User: The target is the putative conserved cation transport regulator of Candidatus Glomeribacter gigasporarum.

Target sequence: MPYQNLEELPDSIKKHLPAHAQHIYKAAFNQAWDEYQDAARRRDDASREETAHKVAWSAVKNQYEKNNETGQWKSKKSF

Starting nanobody, numbered sequentially: QVQLQESGGGLVQAGGSLRLSCAASGNLTSFNNMGWYRQAPGKEREFVAGIQSDGSTVYADSVKGRFTISRDNAKNTVYLQMNSLKPEDTAVYYCAVRLLRLGRGATVSTYWGQGTQVTVSS

Structure prediction before any mutation:
């Protein structure tokens, strides 16, 4: 299901991502969810939702990196 | 497609200041990072400073406290204020824009300007 606001994001996302990264996650998830609409008619929603989560994480990782010791994400120092 | 035009480079004495500008035109996405790289002769291109669409900034350690990046979202323009310039800051400075393109396979498009020469004499 697409997310209407940041509060609806999964707890792990809200807990570990800064607000700008959460906006990226939400936008990327929602657009991928919409784009998989026709493919999901041939597959269950778990496949559609799993794909949208993978796309959302890929979008976040373009600009953010995880601190493996704390689990917190911060913006990358370079492009 | 995006076009970038840098300006503001030149020759300056050590300790001086310059302000670089880079105007972006074309199809920008909502989530974009703008920034500056530089390349001295015989060296690899290195990151200088970046600014996200929400205004948050990142600086290379070598320029912290001396350089300030800013942006005007209405003009799609990024600026680099360079103070306390040193001879080692001599380089061609490149504007860069990274556009996050959303969809099934979120991707990044990167665009570069042609560069502007900054020369700092002692």

All structures here, and all verdicts on whether binding rises, falls or holds, are computed rather than measured.

What does L102->F in the nanobody's CDR3 do?

Expert: It is predicted to bind better. L102 lies against target A27 and A28, with a backbone hydrogen bond to Q31. Phenylalanine trades that bond for packing against Q31 and also reaches target I24 and A59, so the ring probably fills this largely nonpolar helical surface more completely. This becomes the best design so far.

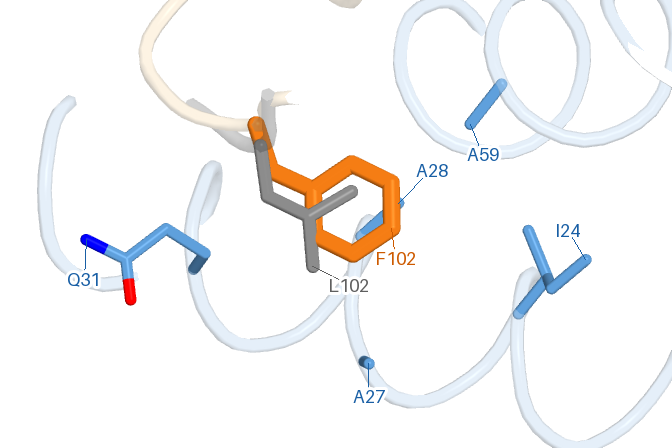
L102->F beside target I24, A27, A28, Q31 and A59, with the old side chain gray, the new one orange and target residues blue. Throughout, dashed lines are the polar contacts of just the one model drawn; the text follows the consensus of the predictions, so the two can differ.

User: What about adding M34->L in CDR1 and A106->G in CDR3?

Expert: The calculation strongly disfavors the pair. Either residue at 34 only grazes target F79. A106 rests against target S58 and A59, whereas glycine just brushes V55, S58 and N62. Losing the methyl group may loosen the loop, though neither substitution is isolated.

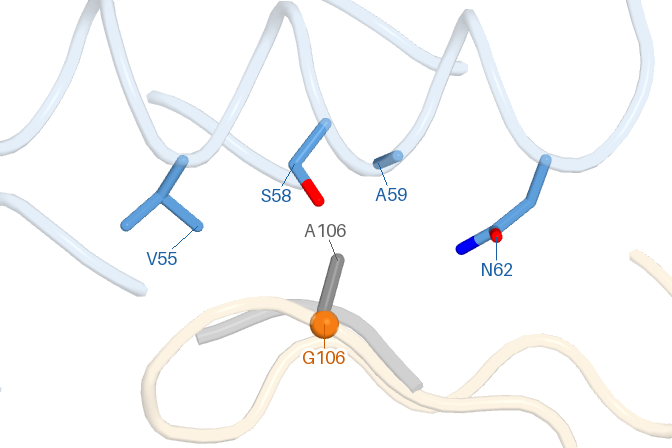
A106->G near target V55, S58, A59 and N62.

User: And N33->I in CDR1 with S56->G in CDR2?

Expert: This design is predicted to bind far worse. N33 sits against target F79, while S56 has no lasting contact. The variant cannot be placed reliably on the target, so there are no new contacts to interpret.

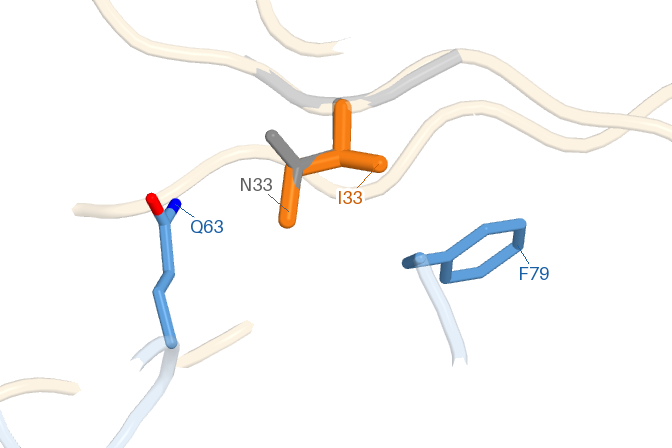
N33->I overlaid on the earlier pose, near target Q63 and F79.

User: How does N33->I fare alone?

Expert: It is also strongly disfavored, again without a trustworthy pose. Isoleucine might seem a natural neighbor for target F79, yet in this background it is enough to cause the predicted drop, for reasons the contacts do not reveal.

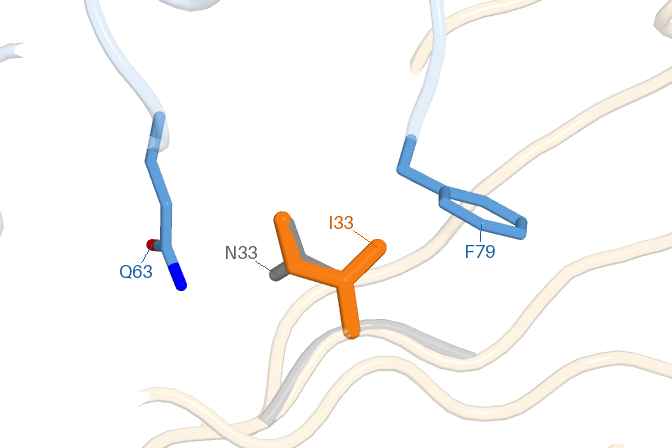
N33->I alone, overlaid on the earlier pose beside target Q63 and F79.

User: What happens with Q52->R in CDR2?

Expert: Predicted binding is about unchanged. Q52 hydrogen bonds to target H20 and Y64; arginine instead lies against S75 and bonds to the K76 backbone. Binder D54 gains bonds to target Y64 and S75, while binder F47 and V58 lose contact with target S78 and K77. The gains and losses seem to cancel, and Q52 stays.

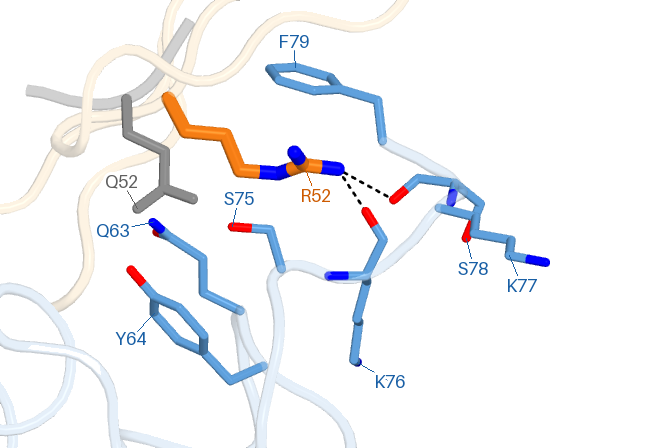
Q52->R near target Y64, S75, K76 and K77.

User: And Q52->F?

Expert: That is predicted to bind much worse, with no dependable pose. Glutamine and arginine both form hydrogen bonds here and a phenyl ring cannot, which may explain the difference.

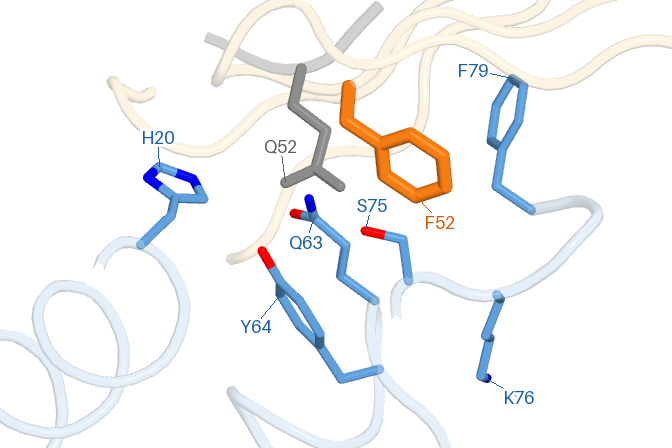
Q52->F near target H20, Q63, Y64 and S75.

User: What does G105->F in CDR3 do?

Expert: The calculation is roughly neutral on it. Like glycine, the ring only skims target V55, so the extra bulk apparently finds little to grip. Binder F47 and V108 lose contact with target S78 and N62, and the substitution is not kept.

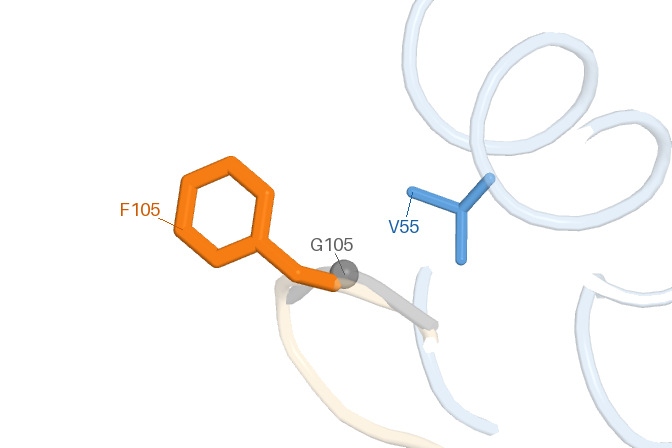
G105->F beside target V55.

User: How about G103->V with T107->Q, both in CDR3?

Expert: Together they are disfavored. G103 lightly touches target Q31, A32, E35 and V55, and valine retains only Q31 and E35. Glutamine gives up threonine's faint contact with target N62. Binder R104 also loses its packing and backbone bond with target Y36, suggesting that one or both substitutions shift the loop.

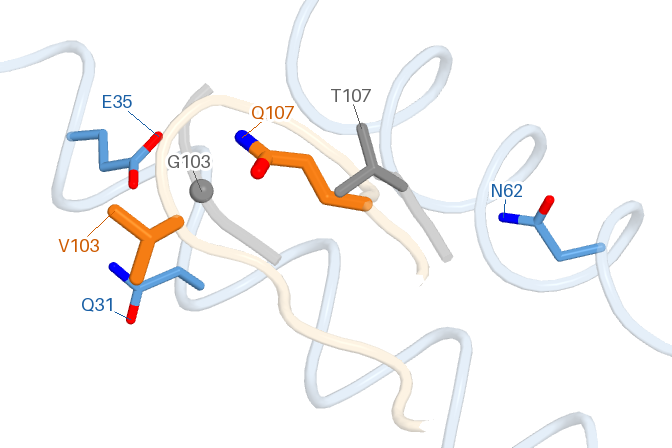
G103->V and T107->Q near target Q31, E35 and N62.

User: What about F102->V?

Expert: Valine is predicted to bind worse. It keeps target A28 and Q31 but loses I24, A27 and A59, and binder L100 slips off target I24 and N62. As with the leucine comparison, this site appears to reward a larger hydrophobic side chain.

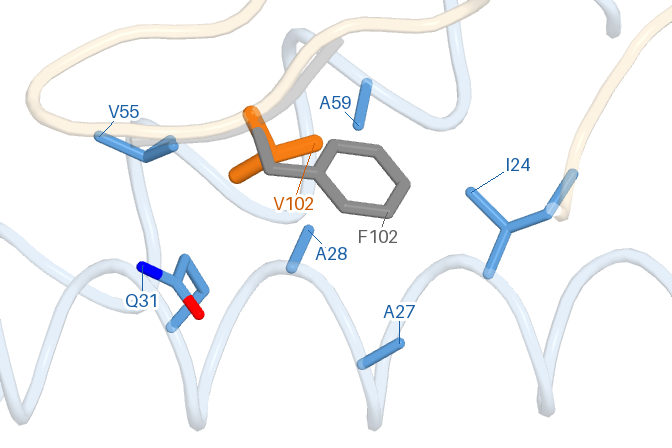
F102->V among target I24, A27, A28, Q31 and A59.

User: And L100->F, also in CDR3?

Expert: It is heavily disfavored by the calculation. L100 nestles against target I24, A59 and N62, while the variant has no reliable pose. Binder F102 already touches I24 and A59, so another ring may not fit.

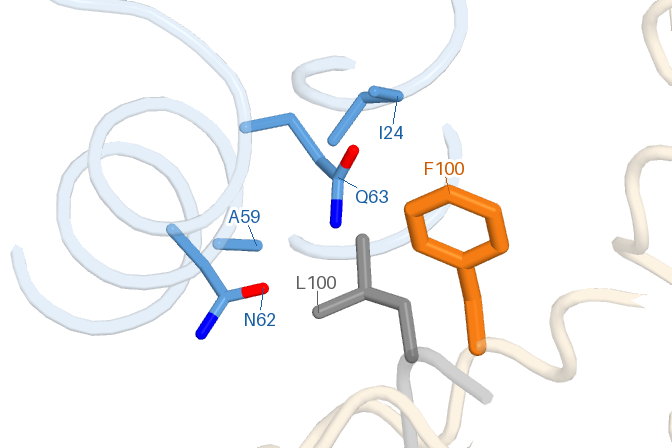
L100->F near target I24, A59, N62 and Q63.

User: What does F31->L in CDR1 do?

Expert: The design is predicted to bind far worse. F31 covers target H20, H23, I24 and A27, and with leucine the placement becomes uncertain. A broad aromatic face probably suits this histidine-lined patch better than a smaller, branched side chain.

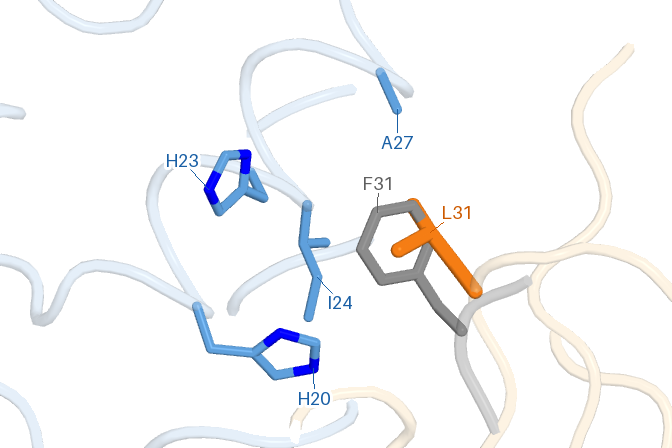
F31->L beside target H20, H23, I24 and A27.

User: What if F31->L comes with A96->G in CDR3?

Expert: That is strongly disfavored too. L31 retains only target I24 from the ring's patch. G96 grazes target F79, where alanine has no stable contact, and binder R98 and W112 gain interactions with F79. However, binder R104 leaves target Y36 and nears the like-charged target R41. Glycine does not rescue the leucine.

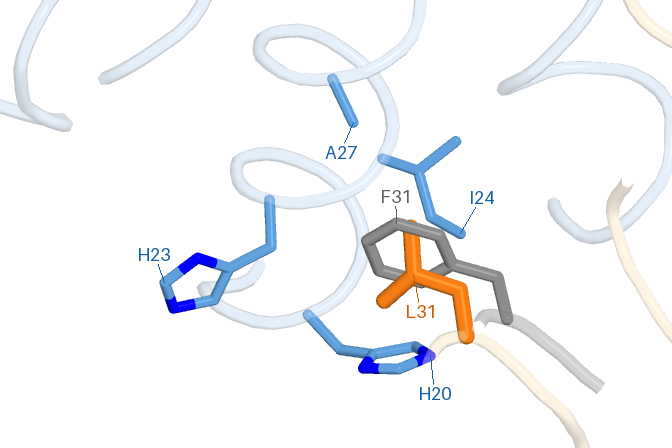
F31->L, from the paired design, near target H20, H23, I24 and A27.

User: How does R104->K in CDR3 fare?

Expert: Predicted binding is much worse. R104 lies along target E35 and Y36, with a backbone hydrogen bond to Y36, whereas lysine hardly reaches either. Both are positive, so arginine's length and flat guanidinium group probably matter more than charge alone.

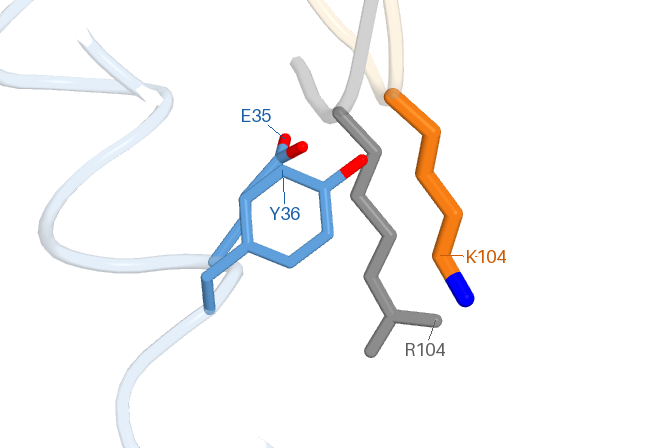
R104->K beside target E35 and Y36.

User: What about N33->I and Q52->R together?

Expert: The combination is favored by the calculation. I33 keeps the contact with target F79 and adds Q63. R52 replaces glutamine's bonds to target H20 and Y64 with bonds to S75 and to the side chain and backbone of Q63, while resting against Q63 and Y64. The backbone of binder F31 also bonds to Q63.

Separately, N33->I is strongly disfavored and Q52->R neutral, so the predicted gain needs both, perhaps because they settle around target Q63 together. This is now the best design so far.

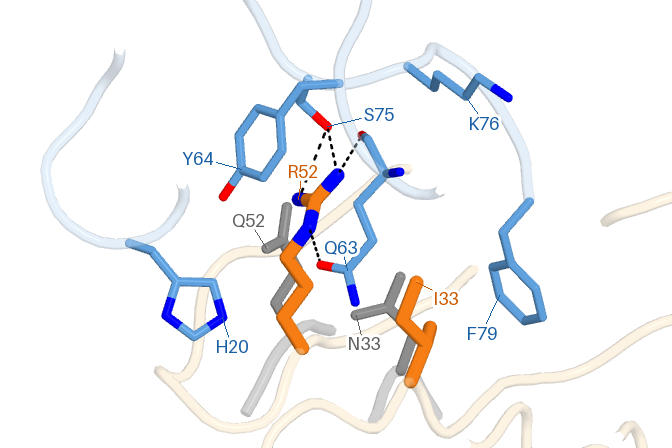
N33->I and Q52->R near target Q63, Y64, S75 and F79.

User: From there, what does R52->N do?

Expert: It is predicted to bind far worse, and no pose is convincing. Asparagine is polar but probably too short to span target Q63, Y64 and S75 as arginine does.

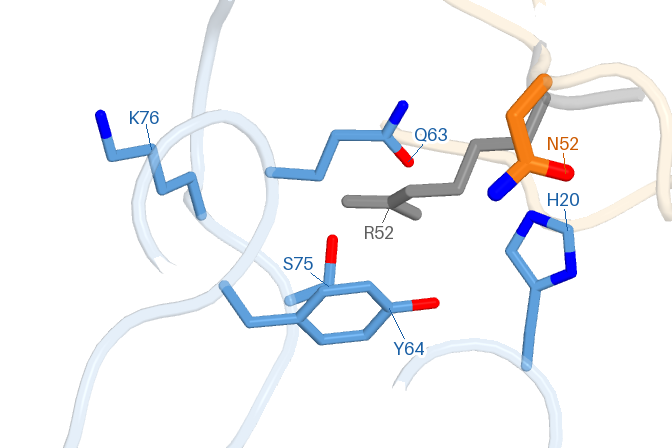
R52->N overlaid on the earlier pose, near target Q63, Y64 and S75.

User: And G35->R in CDR1?

Expert: The calculation strongly disfavors it. G35 makes no persistent target contact, and the variant cannot be positioned reliably. A long, charged side chain may crowd the space near target S78 and F79 or disturb the nanobody itself.

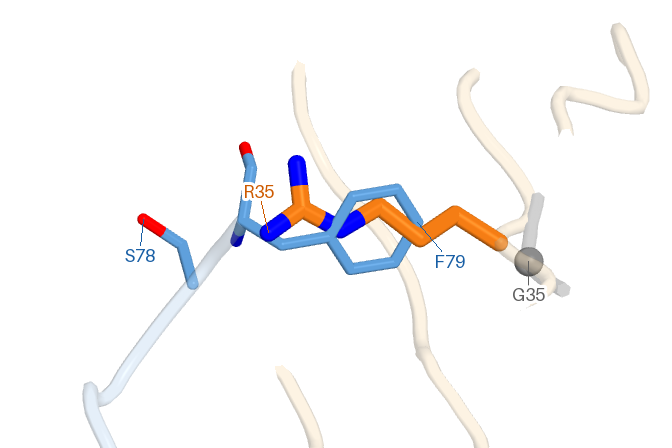
G35->R overlaid on the earlier pose, near target S78 and F79.

User: What about S56->G in this background?

Expert: It is predicted to bind better. Neither residue holds a contact with the target. Binder R52 gains a hydrogen bond to target Y64, while both R52 and binder F31 lose their bonds to Q63. Glycine may let CDR2 turn more easily, but the contacts do not clearly explain the gain. Its earlier pairing with N33->I says little, since that substitution alone is strongly disfavored. G56 joins the best design so far.

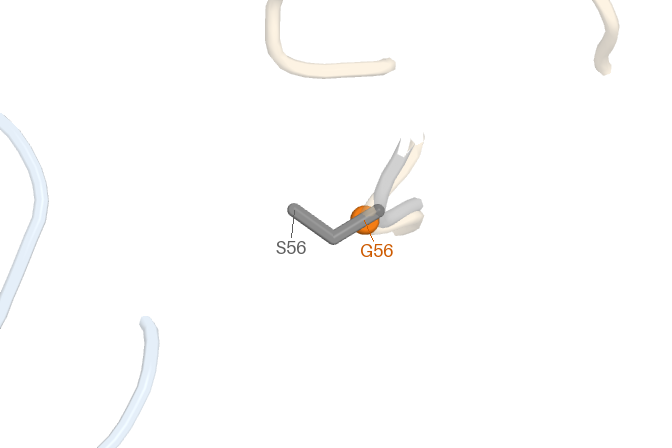
S56->G, with no target residue close enough to be drawn.

User: How do R104->L and A106->T in CDR3 fare?

Expert: The pair is disfavored. Leucine still lies against target E35 and Y36 and bonds to E35 through its own backbone, but arginine's side-chain bond to the E35 backbone and the bond to Y36 disappear. T106 keeps target A59 and loses S58, and binder L100 and V108 lose target A59 and N62. Either substitution could be unsettling the loop.

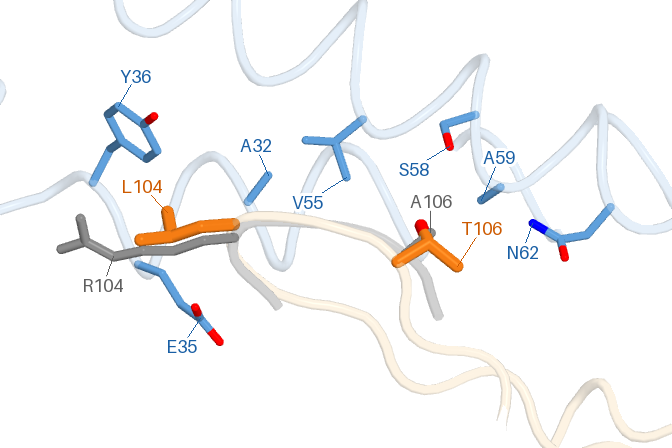
R104->L and A106->T near target E35, Y36, S58 and A59.

User: And F31->H in CDR1 with S53->A in CDR2?

Expert: This design is predicted to bind worse. H31 keeps target H23 and I24 and gains a backbone bond to Q63, but loses H20 and A27. Alanine drops serine's slight contact with target H20. The smaller, more polar ring may cover the patch less well, although its effect is not isolated.

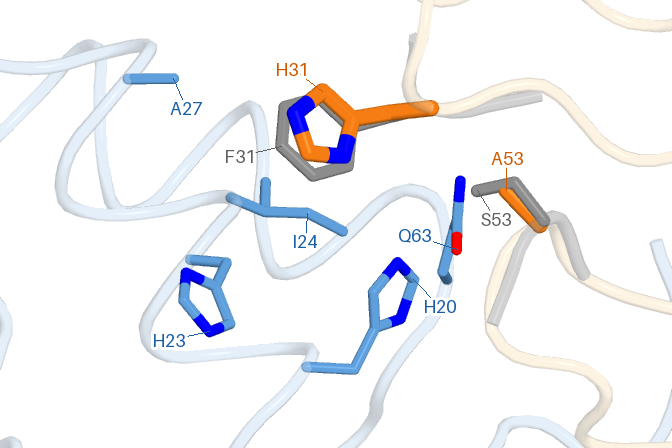
F31->H and S53->A near target H20, H23, I24, A27 and Q63.

User: Which design is best overall?

Expert: The one carrying N33->I, Q52->R, S56->G and L102->F. It is predicted to bind far better than the start, and its modelled interface is confident.

Its sequence is: QVQLQESGGGLVQAGGSLRLSCAASGNLTSFNIMGWYRQAPGKEREFVAGIRSDGGTVYADSVKGRFTISRDNAKNTVYLQMNSLKPEDTAVYYCAVRLLRFGRGATVSTYWGQGTQVTVSS

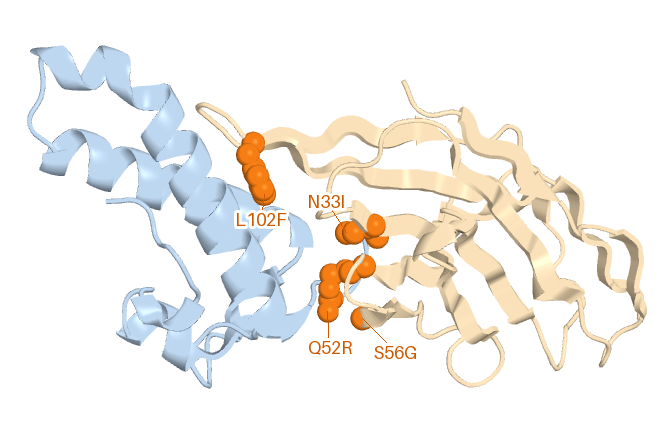
The whole final complex, with the target pale blue, the binder pale orange and the side chains that differ from the start as orange spheres.

User: What does this target want from a binder?

Expert: The predictions favor close hydrophobic coverage of its helices: phenylalanine at binder 31 over target H20, H23, I24 and A27, phenylalanine at 102 reaching from I24 to Q31 and A59, and leucine at 100 against I24, A59 and N62.

They also favor arginine at binder 104 along target E35 and Y36, and at 52 bonding to Y64 and S75, the latter paired with isoleucine at 33 against Q63 and F79. In that setting, glycine is preferred at 56. Binder Y37, F47, V58 and R98 also surround target F79 in the model, though none is varied.

The predictions argue against smaller side chains at binder 31 or 102, phenylalanine at 52 or 100, asparagine at 52, lysine at 104, arginine at 35, and I33 without R52. More tentatively, since they change only in pairs, they favor keeping G103 and A106.